Mutations in a minibinder against a type I restriction enzyme S subunit

A phenylalanine, set among leucines and isoleucines along a helix, marks the binding site on this target, the S subunit of a bacterial type I restriction enzyme, or possibly one domain of it. The binder is a 78-residue minibinder with three helices. None of the designs has been made or assayed; all structures and binding effects are computed.

Target sequence: MEFKTLEEVFEIKNGYTPSKNNPEFWKNGTIPWFRMEDIRENGRILKDSIQHITPKALKGKKLFPKNSIIISTTATIGEHALLIVDSLANQRFTFLSKKANCNLALDMKFFFYQCFLLGEWCKNNTNVSGFASVDMTAFKKYKFPIPPLEIQQEIVKILDQFSILTTDLLAGIPAEIKARKKQYEYYREKLLTFKPLIPHKEVDKE

Starting binder sequence: MDEDEIEELLEELREDLERERRRRRRRDENDEDYEYRVERFIRKIKEIIEEVKEFWRNNSPEIAMLIFKILLVMELSR

The predicted pose of the binder on its target:
């Protein structure tokens, strides 16, 4: 199974916030501008945003292309979304956009699911001085597996099915999840530390 | 890791979850809501393990572990 670093596959750039004091950047805007509230309100696969900007707000810069990932690299570290529209996002998000000259067969929904693991890695790879900020040098060198495209699509199918089941099962009982946090953290620790009894040394489960 | 080792870990996990389930109910929590959530959690873990075993049997243990890790993070990050 082939591995690649993020910087081998993606252009990696932070978003930015156009000046809020200039209404020409915002009034009657139609270009999506994403922030954490969009993920909280509308989920992790997004085609529109609560706030919009105008072309003037770009100051001649290009939008990030559709099928980019945003991942928070400061503050709410590890939160991510797949953006299925050309857009911008605020400065807390780092965009991962496939390089134009990359011939790699990569399904961006497969990569979206990989970002759950990348997000956990981010939480554990911040500056030692206590800043809530990801080590961006290490971030760019993060390696992720790229199986054949057919396998990526199988993985997406499985993960989509579980995502749908989980959403349906938990609908209408959000208040009780907080009351059970201690129980879930106990099982989370046991599951994430799952270790094979007779390990294949090539199997990476940690 | 082979199917027998997976079955052993499943049984250990099942026993741990049942032990916690019984302790929880004795403390007069909302038994129906708690039991419902614990049963769903156990059921999802079983579904995850069955999908992982299928990839394992197809000689793709690296893929099986990748799926397993992603599912665990997704489920436990809620």
């Amino acid at each position: 199974m082939e591995f690649k670093t993020l910087e081998e596959v993606f252009e990696i750039k932070n978003g930015y916030t156009p000046s809020k004091n200039n209404p020409e950047f915002w009034k009657n805007g139609t270009i999506p501008w994403f922030r954490m509230e969009d993920i909280r309100e509308n989920g992790r696969i997004l085609k529109d945003s609560i706030q919009h900007i105008t072309p003037k707000a770009l100051k001649g810069k290009k939008l990030f292309p559709k099928n980019s990932i945003i991942i928070s690299t400061t503050a709410t570290i590890g939160e991510h979304a797949l953006l299925i529209v050309d857009s911008l996002a605020n400065q807390r998000f780092t965009f991962l956009s496939k390089k134009a000259n990359c011939n790699l067969a990569l399904d961006m929904k497969f990569f979206f699911y990989q970002c759950f693991l990348l997000g956990e890695w981010c939480k554990n790879n911040t500056n030692v001085s206590g800043f809530a900020s990801v080590d961006m040098t290490a971030f760019k060198k993060y390696k992720f597996p790229i199986p054949p495209l057919e396998i990526q699509q199988e993985i997406v199918k499985i993960l989509d099915q579980f995502s749908i089941l989980t959403t349906d099962l938990l609908a209408g009982i959000p208040a009780e999840i907080k009351a059970r946090k201690k129980q879930y953290e106990y099982y989370r620790e046991k599951l994430l530390t799952f270790k094979p009894l007779i390990p294949h040394k090539e199997v990476d489960k940690e | 890791m082979d199917e027998d080792e997976i079955e052993e870990l499943l049984e250990e996990l099942r026993e741990d979850l049942e032990r916690e389930r019984r302790r929880r109910r004795r403390r007069d929590e909302n038994d129906e809501d708690y039991e419902y959530r614990v049963e769903r959690f156990i059921r999802k873990i079983k579904e995850i393990i069955e999908e992982v075993k299928e990839f394992w049997r197809n000689n793709s243990p690296e893929i099986a572990m990748l799926i397993f890790k992603i599912l665990l993070v997704m489920e436990l990050s809620r």

Each step mutates the current lead, which is initially the starting binder.

Step 1. With K69D on the binder, predicted affinity decreases relative to the current lead. Lys69, in the binder's third helix, lies against target Leu117, whereas the aspartate variant cannot be placed reliably. Aspartate lacks both the long aliphatic stem and the positive charge of lysine, and either could matter. Lys69 is kept.

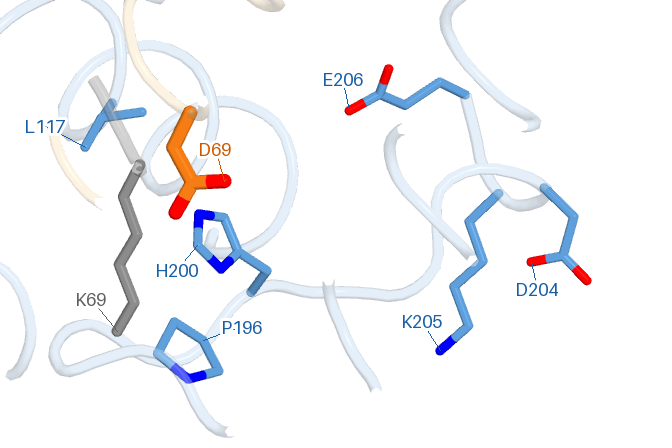
K69D near target Leu117, with the old side chain in gray, the new one in orange and target residues in blue. Throughout, dashed lines are the polar contacts of just the one model drawn; the description keeps to bonds found in a majority of the models.

Step 2. E75V, assessed against the target, gives a predicted gain in affinity. Binder Glu75, in the third helix, hydrogen bonds to target Thr166; valine instead contacts target Phe162. The binder shifts, and its Phe41 also reaches that ring. A nonpolar side chain probably suits this hydrophobic surface better than a carboxylate, which is costly to desolvate. E75V is carried forward.

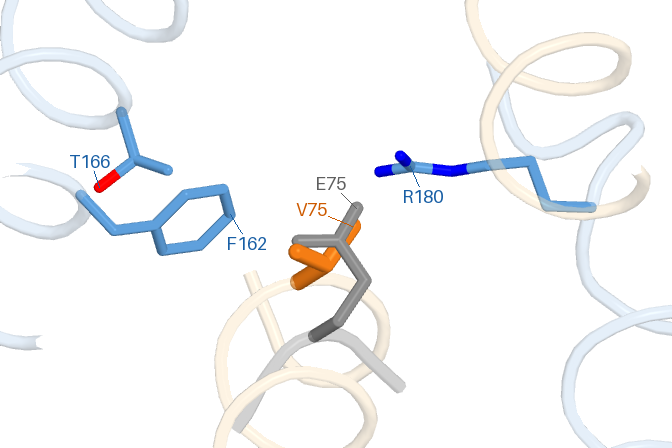
E75V with target Phe162, Thr166 and Arg180.

Step 3. Taking the current lead as the baseline, F41V with L72F leaves predicted affinity about level. Binder Phe41, in the second helix, covers target Phe162, Leu165, Thr166 and Leu169, of which valine retains only Leu169. In the third helix, Phe72 keeps the leucine's contact with target Leu191 and adds Tyr184, Tyr187 and Arg188. Lost and added packing may cancel. Neither mutation is kept.

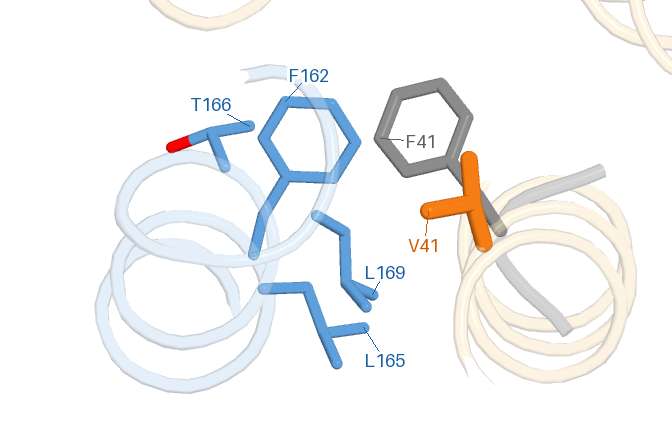
F41V with target Phe162, Leu165, Thr166 and Leu169.

Step 4. With F55H and K69L on the binder, predicted affinity falls sharply relative to the current lead. Beforehand, Phe55 in the second helix touches target Glu154, and Lys69 meets target Leu117, Leu191 and Phe194. The variant has no dependable binding arrangement. Together with step 1, this hints that binder position 69 needs lysine's reach or charge, although the more polar histidine could be responsible instead. Both mutations are dropped.

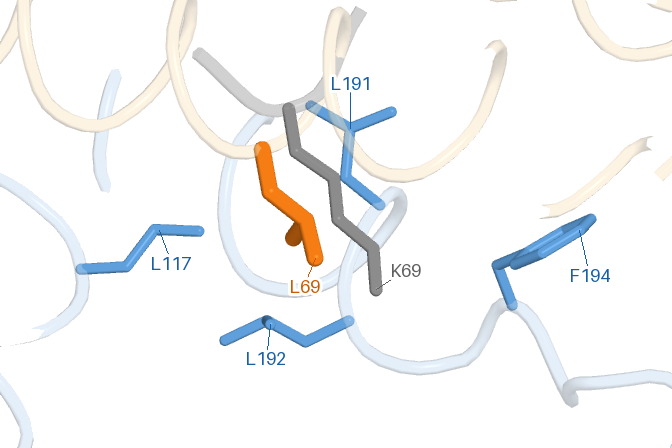
K69L with target Leu117, Leu191, Leu192 and Phe194.

Step 5. M1Q with F41L yields essentially no change in predicted affinity. The binder's N-terminal methionine rests on target Phe194, while glutamine finds no stable partner. Binder Leu41 gives up target Phe162 and Thr166, but keeps Leu165 and Leu169 and adds Leu170. As in step 3, an aliphatic residue seems tolerable on this leucine-rich patch. The current lead stands.

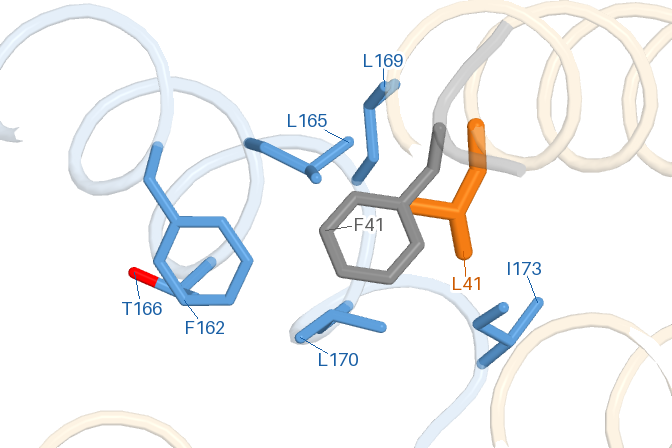
F41L with target Phe162, Leu165, Thr166, Leu169 and Leu170.

Step 6. Against the current lead, N59R with L72M raises predicted affinity for the target. Binder Asn59, in the second helix, has no persistent contact, but the longer, positive arginine forms a salt bridge with target Glu154. Binder Met72 meets target Leu191 just as leucine does. The charge pair is a plausible source of the gain, though neither mutation is tried alone. Both are carried forward.

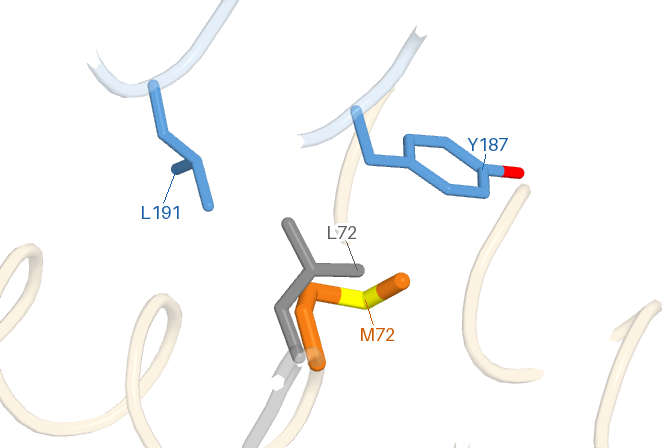
L72M with target Tyr187 and Leu191.

Step 7. With E51Q and I67A on the binder, predicted affinity decreases greatly relative to the current lead. In the second helix, Glu51 lies along target Ile158, whereas glutamine hydrogen bonds to target Gln161. In the third, Ile67 spans target Ile155 and Ile158, but alanine reaches only Ile155. Removing a branched side chain probably leaves this hydrophobic surface poorly filled. The pair is discarded.

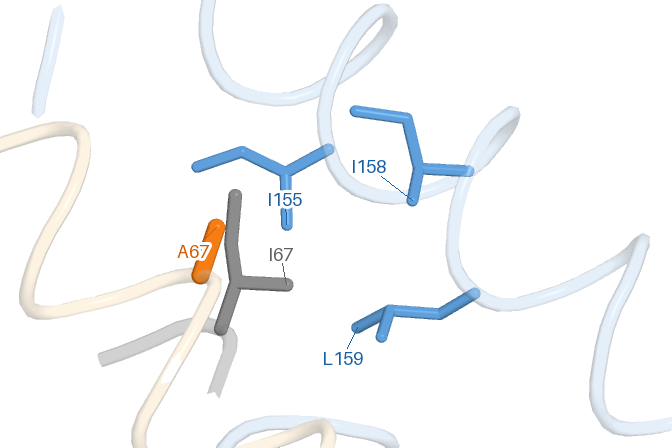
I67A with target Ile155, Ile158 and Leu159.

Step 8. E51Q with V73A produces a large predicted gain in affinity. Binder Gln51 preserves the glutamate's contact with target Ile158 without its charge. In the third helix, Val73 touches target Phe116 and Glu120, and alanine only Phe116. The binder repositions, its Glu12 forming a salt bridge with target Arg180. A smaller side chain may let the helix settle more comfortably, but the mutations' shares are unresolved. Since E51Q appears here too, I67A is the likelier cause of the loss in step 7. E51Q and V73A join the current lead.

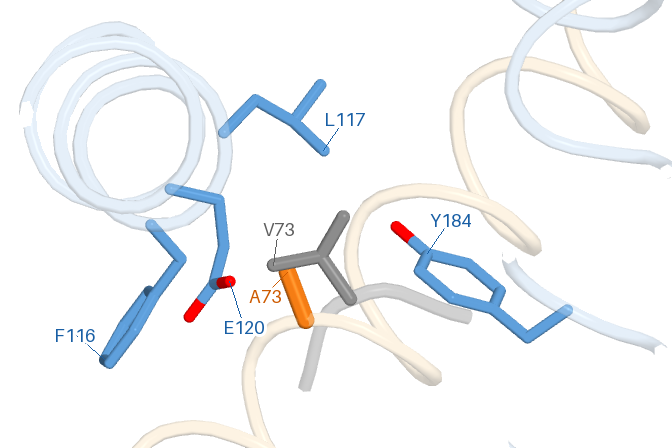
V73A with target Phe116, Leu117, Glu120 and Tyr184.

Step 9. From this baseline, A73I with V75M lowers predicted affinity steeply. Binder Ile73 extends beyond target Phe116 to Leu117 and Glu120. Binder Val75 by now contacts target Phe162, Leu170 and Ile177, of which methionine keeps only Phe162. The binder moves, and its Glu12 loses the salt bridge. Added bulk at either position may push the third helix out of place. Neither mutation is retained.

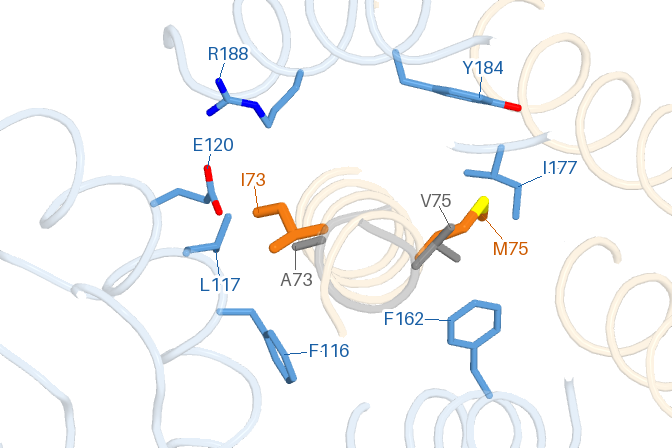
A73I and V75M with target Phe116, Leu117, Glu120, Phe162 and Ile177.

Step 10. With M1D on the binder, predicted affinity is far below that of the current lead. The methionine only grazes target Lys190, and aspartate makes no lasting contact. The binder nevertheless shifts, breaking the links from its Glu5 to target Tyr187 and from its Glu12 to target Arg180. Local contacts do not explain so large an effect, and glutamine was tolerated here in step 5. The methionine stays.

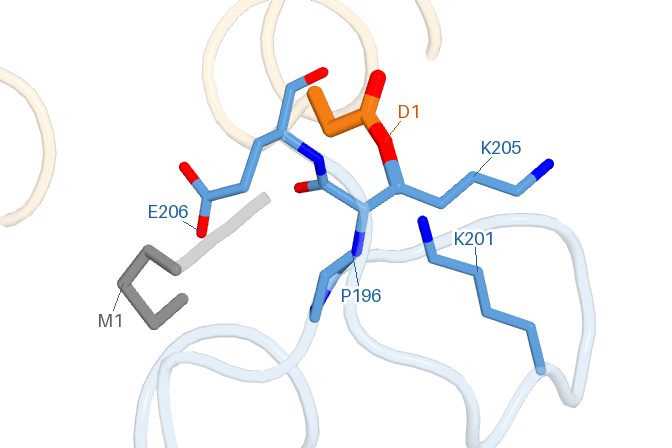
M1D, with the old binder overlaid on the new pose, and target Pro196, Lys201, Lys205 and Glu206.

Step 11. A73G shows no appreciable change in predicted affinity. Binder Ala73 sits against target Phe116, which glycine scarcely reaches. The methyl group therefore seems to contribute little, consistent with a position where smallness matters more than contact. Alanine, generally the better helix former, remains.

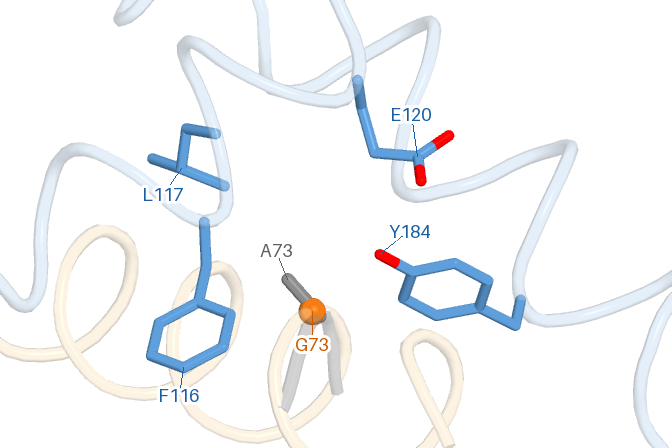
A73G with target Phe116, Leu117, Glu120 and Tyr184.

Step 12. Compared with the current lead, L76K with R78L raises predicted affinity. Near the end of the third helix, Leu76 brushes target Ile173 and Ile177, while lysine lightly touches target Glu120. The binder's terminal Arg78 hydrogen bonds to the backbone of target Leu170 and Ala171; leucine instead nestles against target Thr166 and Leu170. The binder shifts, giving up first-helix contacts with target Tyr187 and Arg180, while its Arg23 and Arg25 form backbone-to-backbone hydrogen bonds with target Ala175 and Ile173, respectively. The gain may reflect this rearrangement more than either side chain. Both mutations are carried forward.

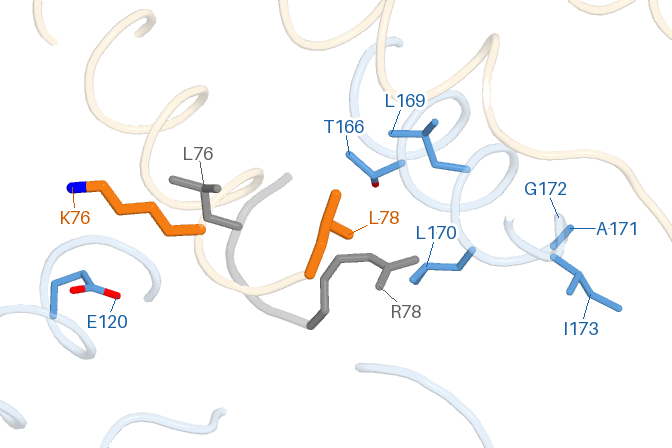
R78L and L76K with target Glu120, Thr166, Leu170, Ala171 and Ile173.

Step 13. With I45Q on the binder, predicted affinity roughly matches the current lead. Ile45, in the second helix, leans on target Leu165, and glutamine makes only faint contact there. The salt bridge from binder Arg21 to target Asp168 also disappears. The contacts do not show why these losses cost so little; position 45 may simply be peripheral. Isoleucine is kept.

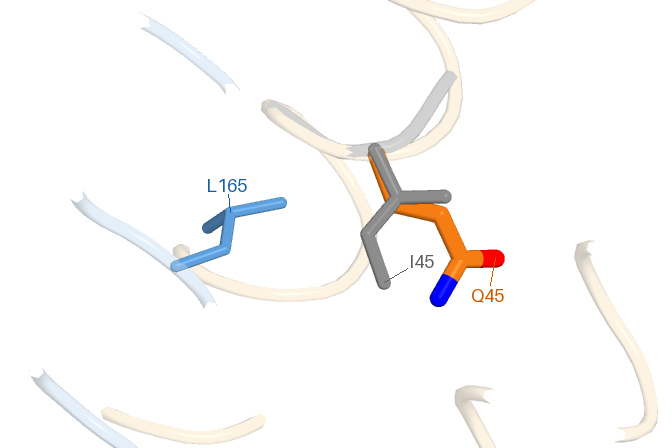
I45Q with target Leu165.

Step 14. E29D with F41Y brings a large predicted loss in affinity. Binder loop residue 29 has no consistent target contact in either form. Binder Phe41 now meets target Leu165, Asp168 and Leu169, and tyrosine exchanges Asp168 for Thr166. The binder moves, and its Glu20 and Arg21 leave target Leu169. Since valine and leucine were tolerated at position 41, the hydroxyl may be a poor fit, although an effect of E29D on the loop cannot be excluded. The current lead is unchanged.

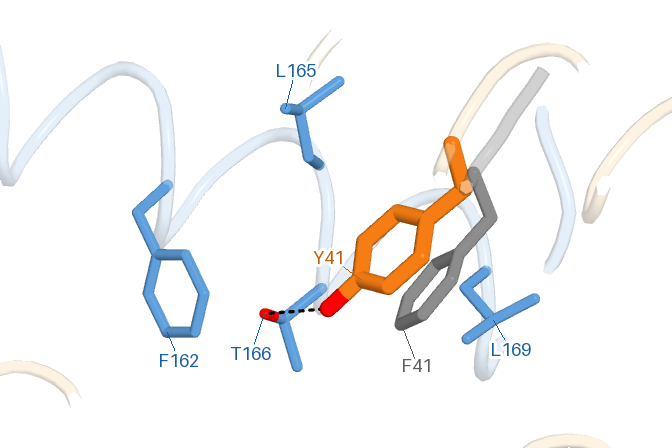
F41Y, with the old binder overlaid on the new pose, and target Phe162, Leu165, Thr166 and Leu169.

Step 15. Relative to the current lead, R23L with L71E lowers predicted affinity severely. At the end of the first helix, Arg23 makes a backbone hydrogen bond with target Ala175, whereas leucine contacts target Leu169 in a shifted complex. In the third helix, Glu71 faces target Leu159 and Phe162 just as Leu71 does. Placing a carboxylate against these nonpolar residues is probably costly, though R23L may contribute. Neither is kept.

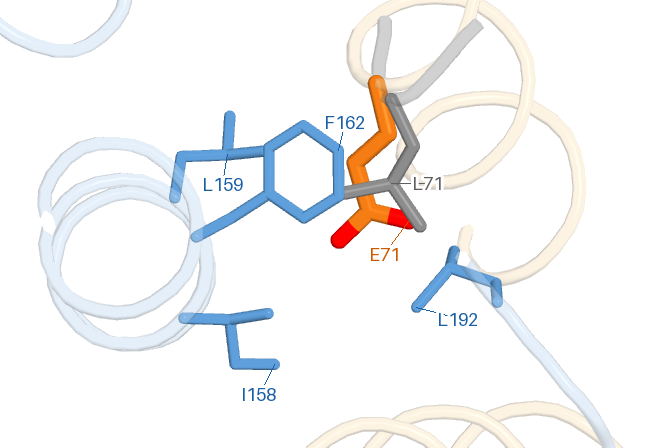
L71E, with the old binder overlaid on the new pose, and target Ile158, Leu159 and Phe162.

Step 16. With E62L and K76T on the binder, predicted affinity is greatly decreased relative to the current lead. Residue 62, in the third helix, only skims target Met1 in either form. Thr76 replaces lysine's slight contact with target Glu120 by a hydrogen bond and also meets target Tyr184. However, the binder shifts, and its Arg23 and Arg24 lose hydrogen bonds to the backbone of target Ala175 and Leu169. These losses may outweigh the local gains. Both mutations are dropped.

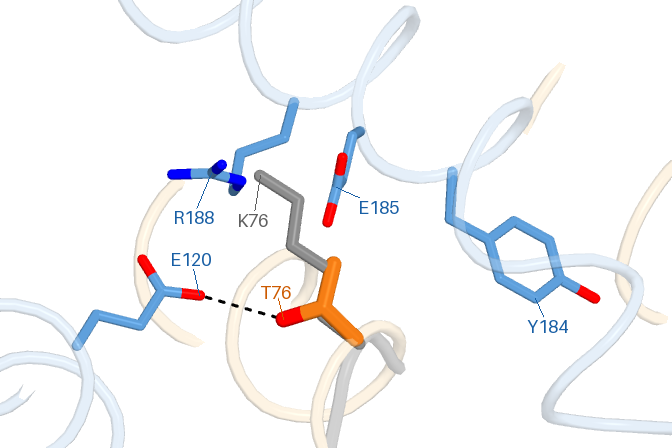
K76T, with the old binder overlaid on the new pose, and target Glu120, Tyr184, Glu185 and Arg188.

The best design is that of step 12, carrying E51Q, N59R, L72M, V73A, E75V, L76K and R78L. Its predicted affinity is far above that of the starting binder, and its interface is modelled with confidence.

Final binder sequence: MDEDEIEELLEELREDLERERRRRRRRDENDEDYEYRVERFIRKIKEIIEQVKEFWRNRSPEIAMLIFKILMAMVKSL

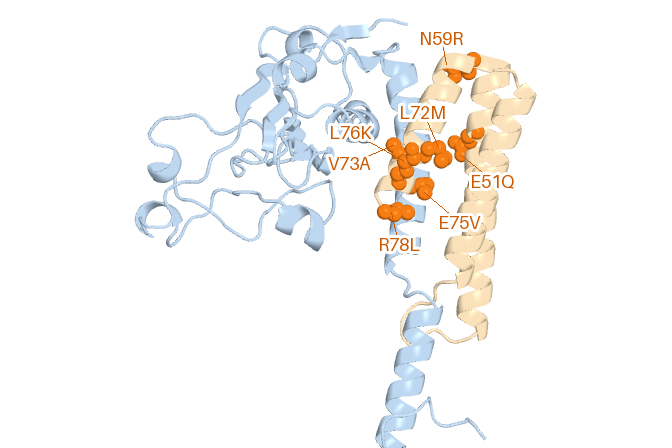
The final complex, with the target in pale blue, the binder in pale orange and side chains that differ from the start as orange spheres.

The predictions favor a binder that covers the target's hydrophobic strip, from Ile151 through Phe162 to Leu170, with nonpolar side chains. Binder Ile63, Ile67, Ile70, Leu71, Met74 and Val75 form this core, supported by Phe41, Ile48, Phe55 and Leu78. They also favor a small residue at binder position 73, opposite target Phe116, and lysine at 69, beside target Leu117.

Around the core, the preferred design has neutral Gln51 near target Gln161, Arg59 paired with target Glu154, and an arginine-rich stretch, binder residues 21 to 26, that engages target Asp168 and the backbone between Leu169 and Ala175.

The clearest binder residues to avoid, on these predictions, are aspartate at 1 or 69 and glutamate at 75. On the less certain evidence of paired mutations, the predictions also disfavor alanine at 67, a charge at 71, added bulk at 73 or 75, and tyrosine at 41.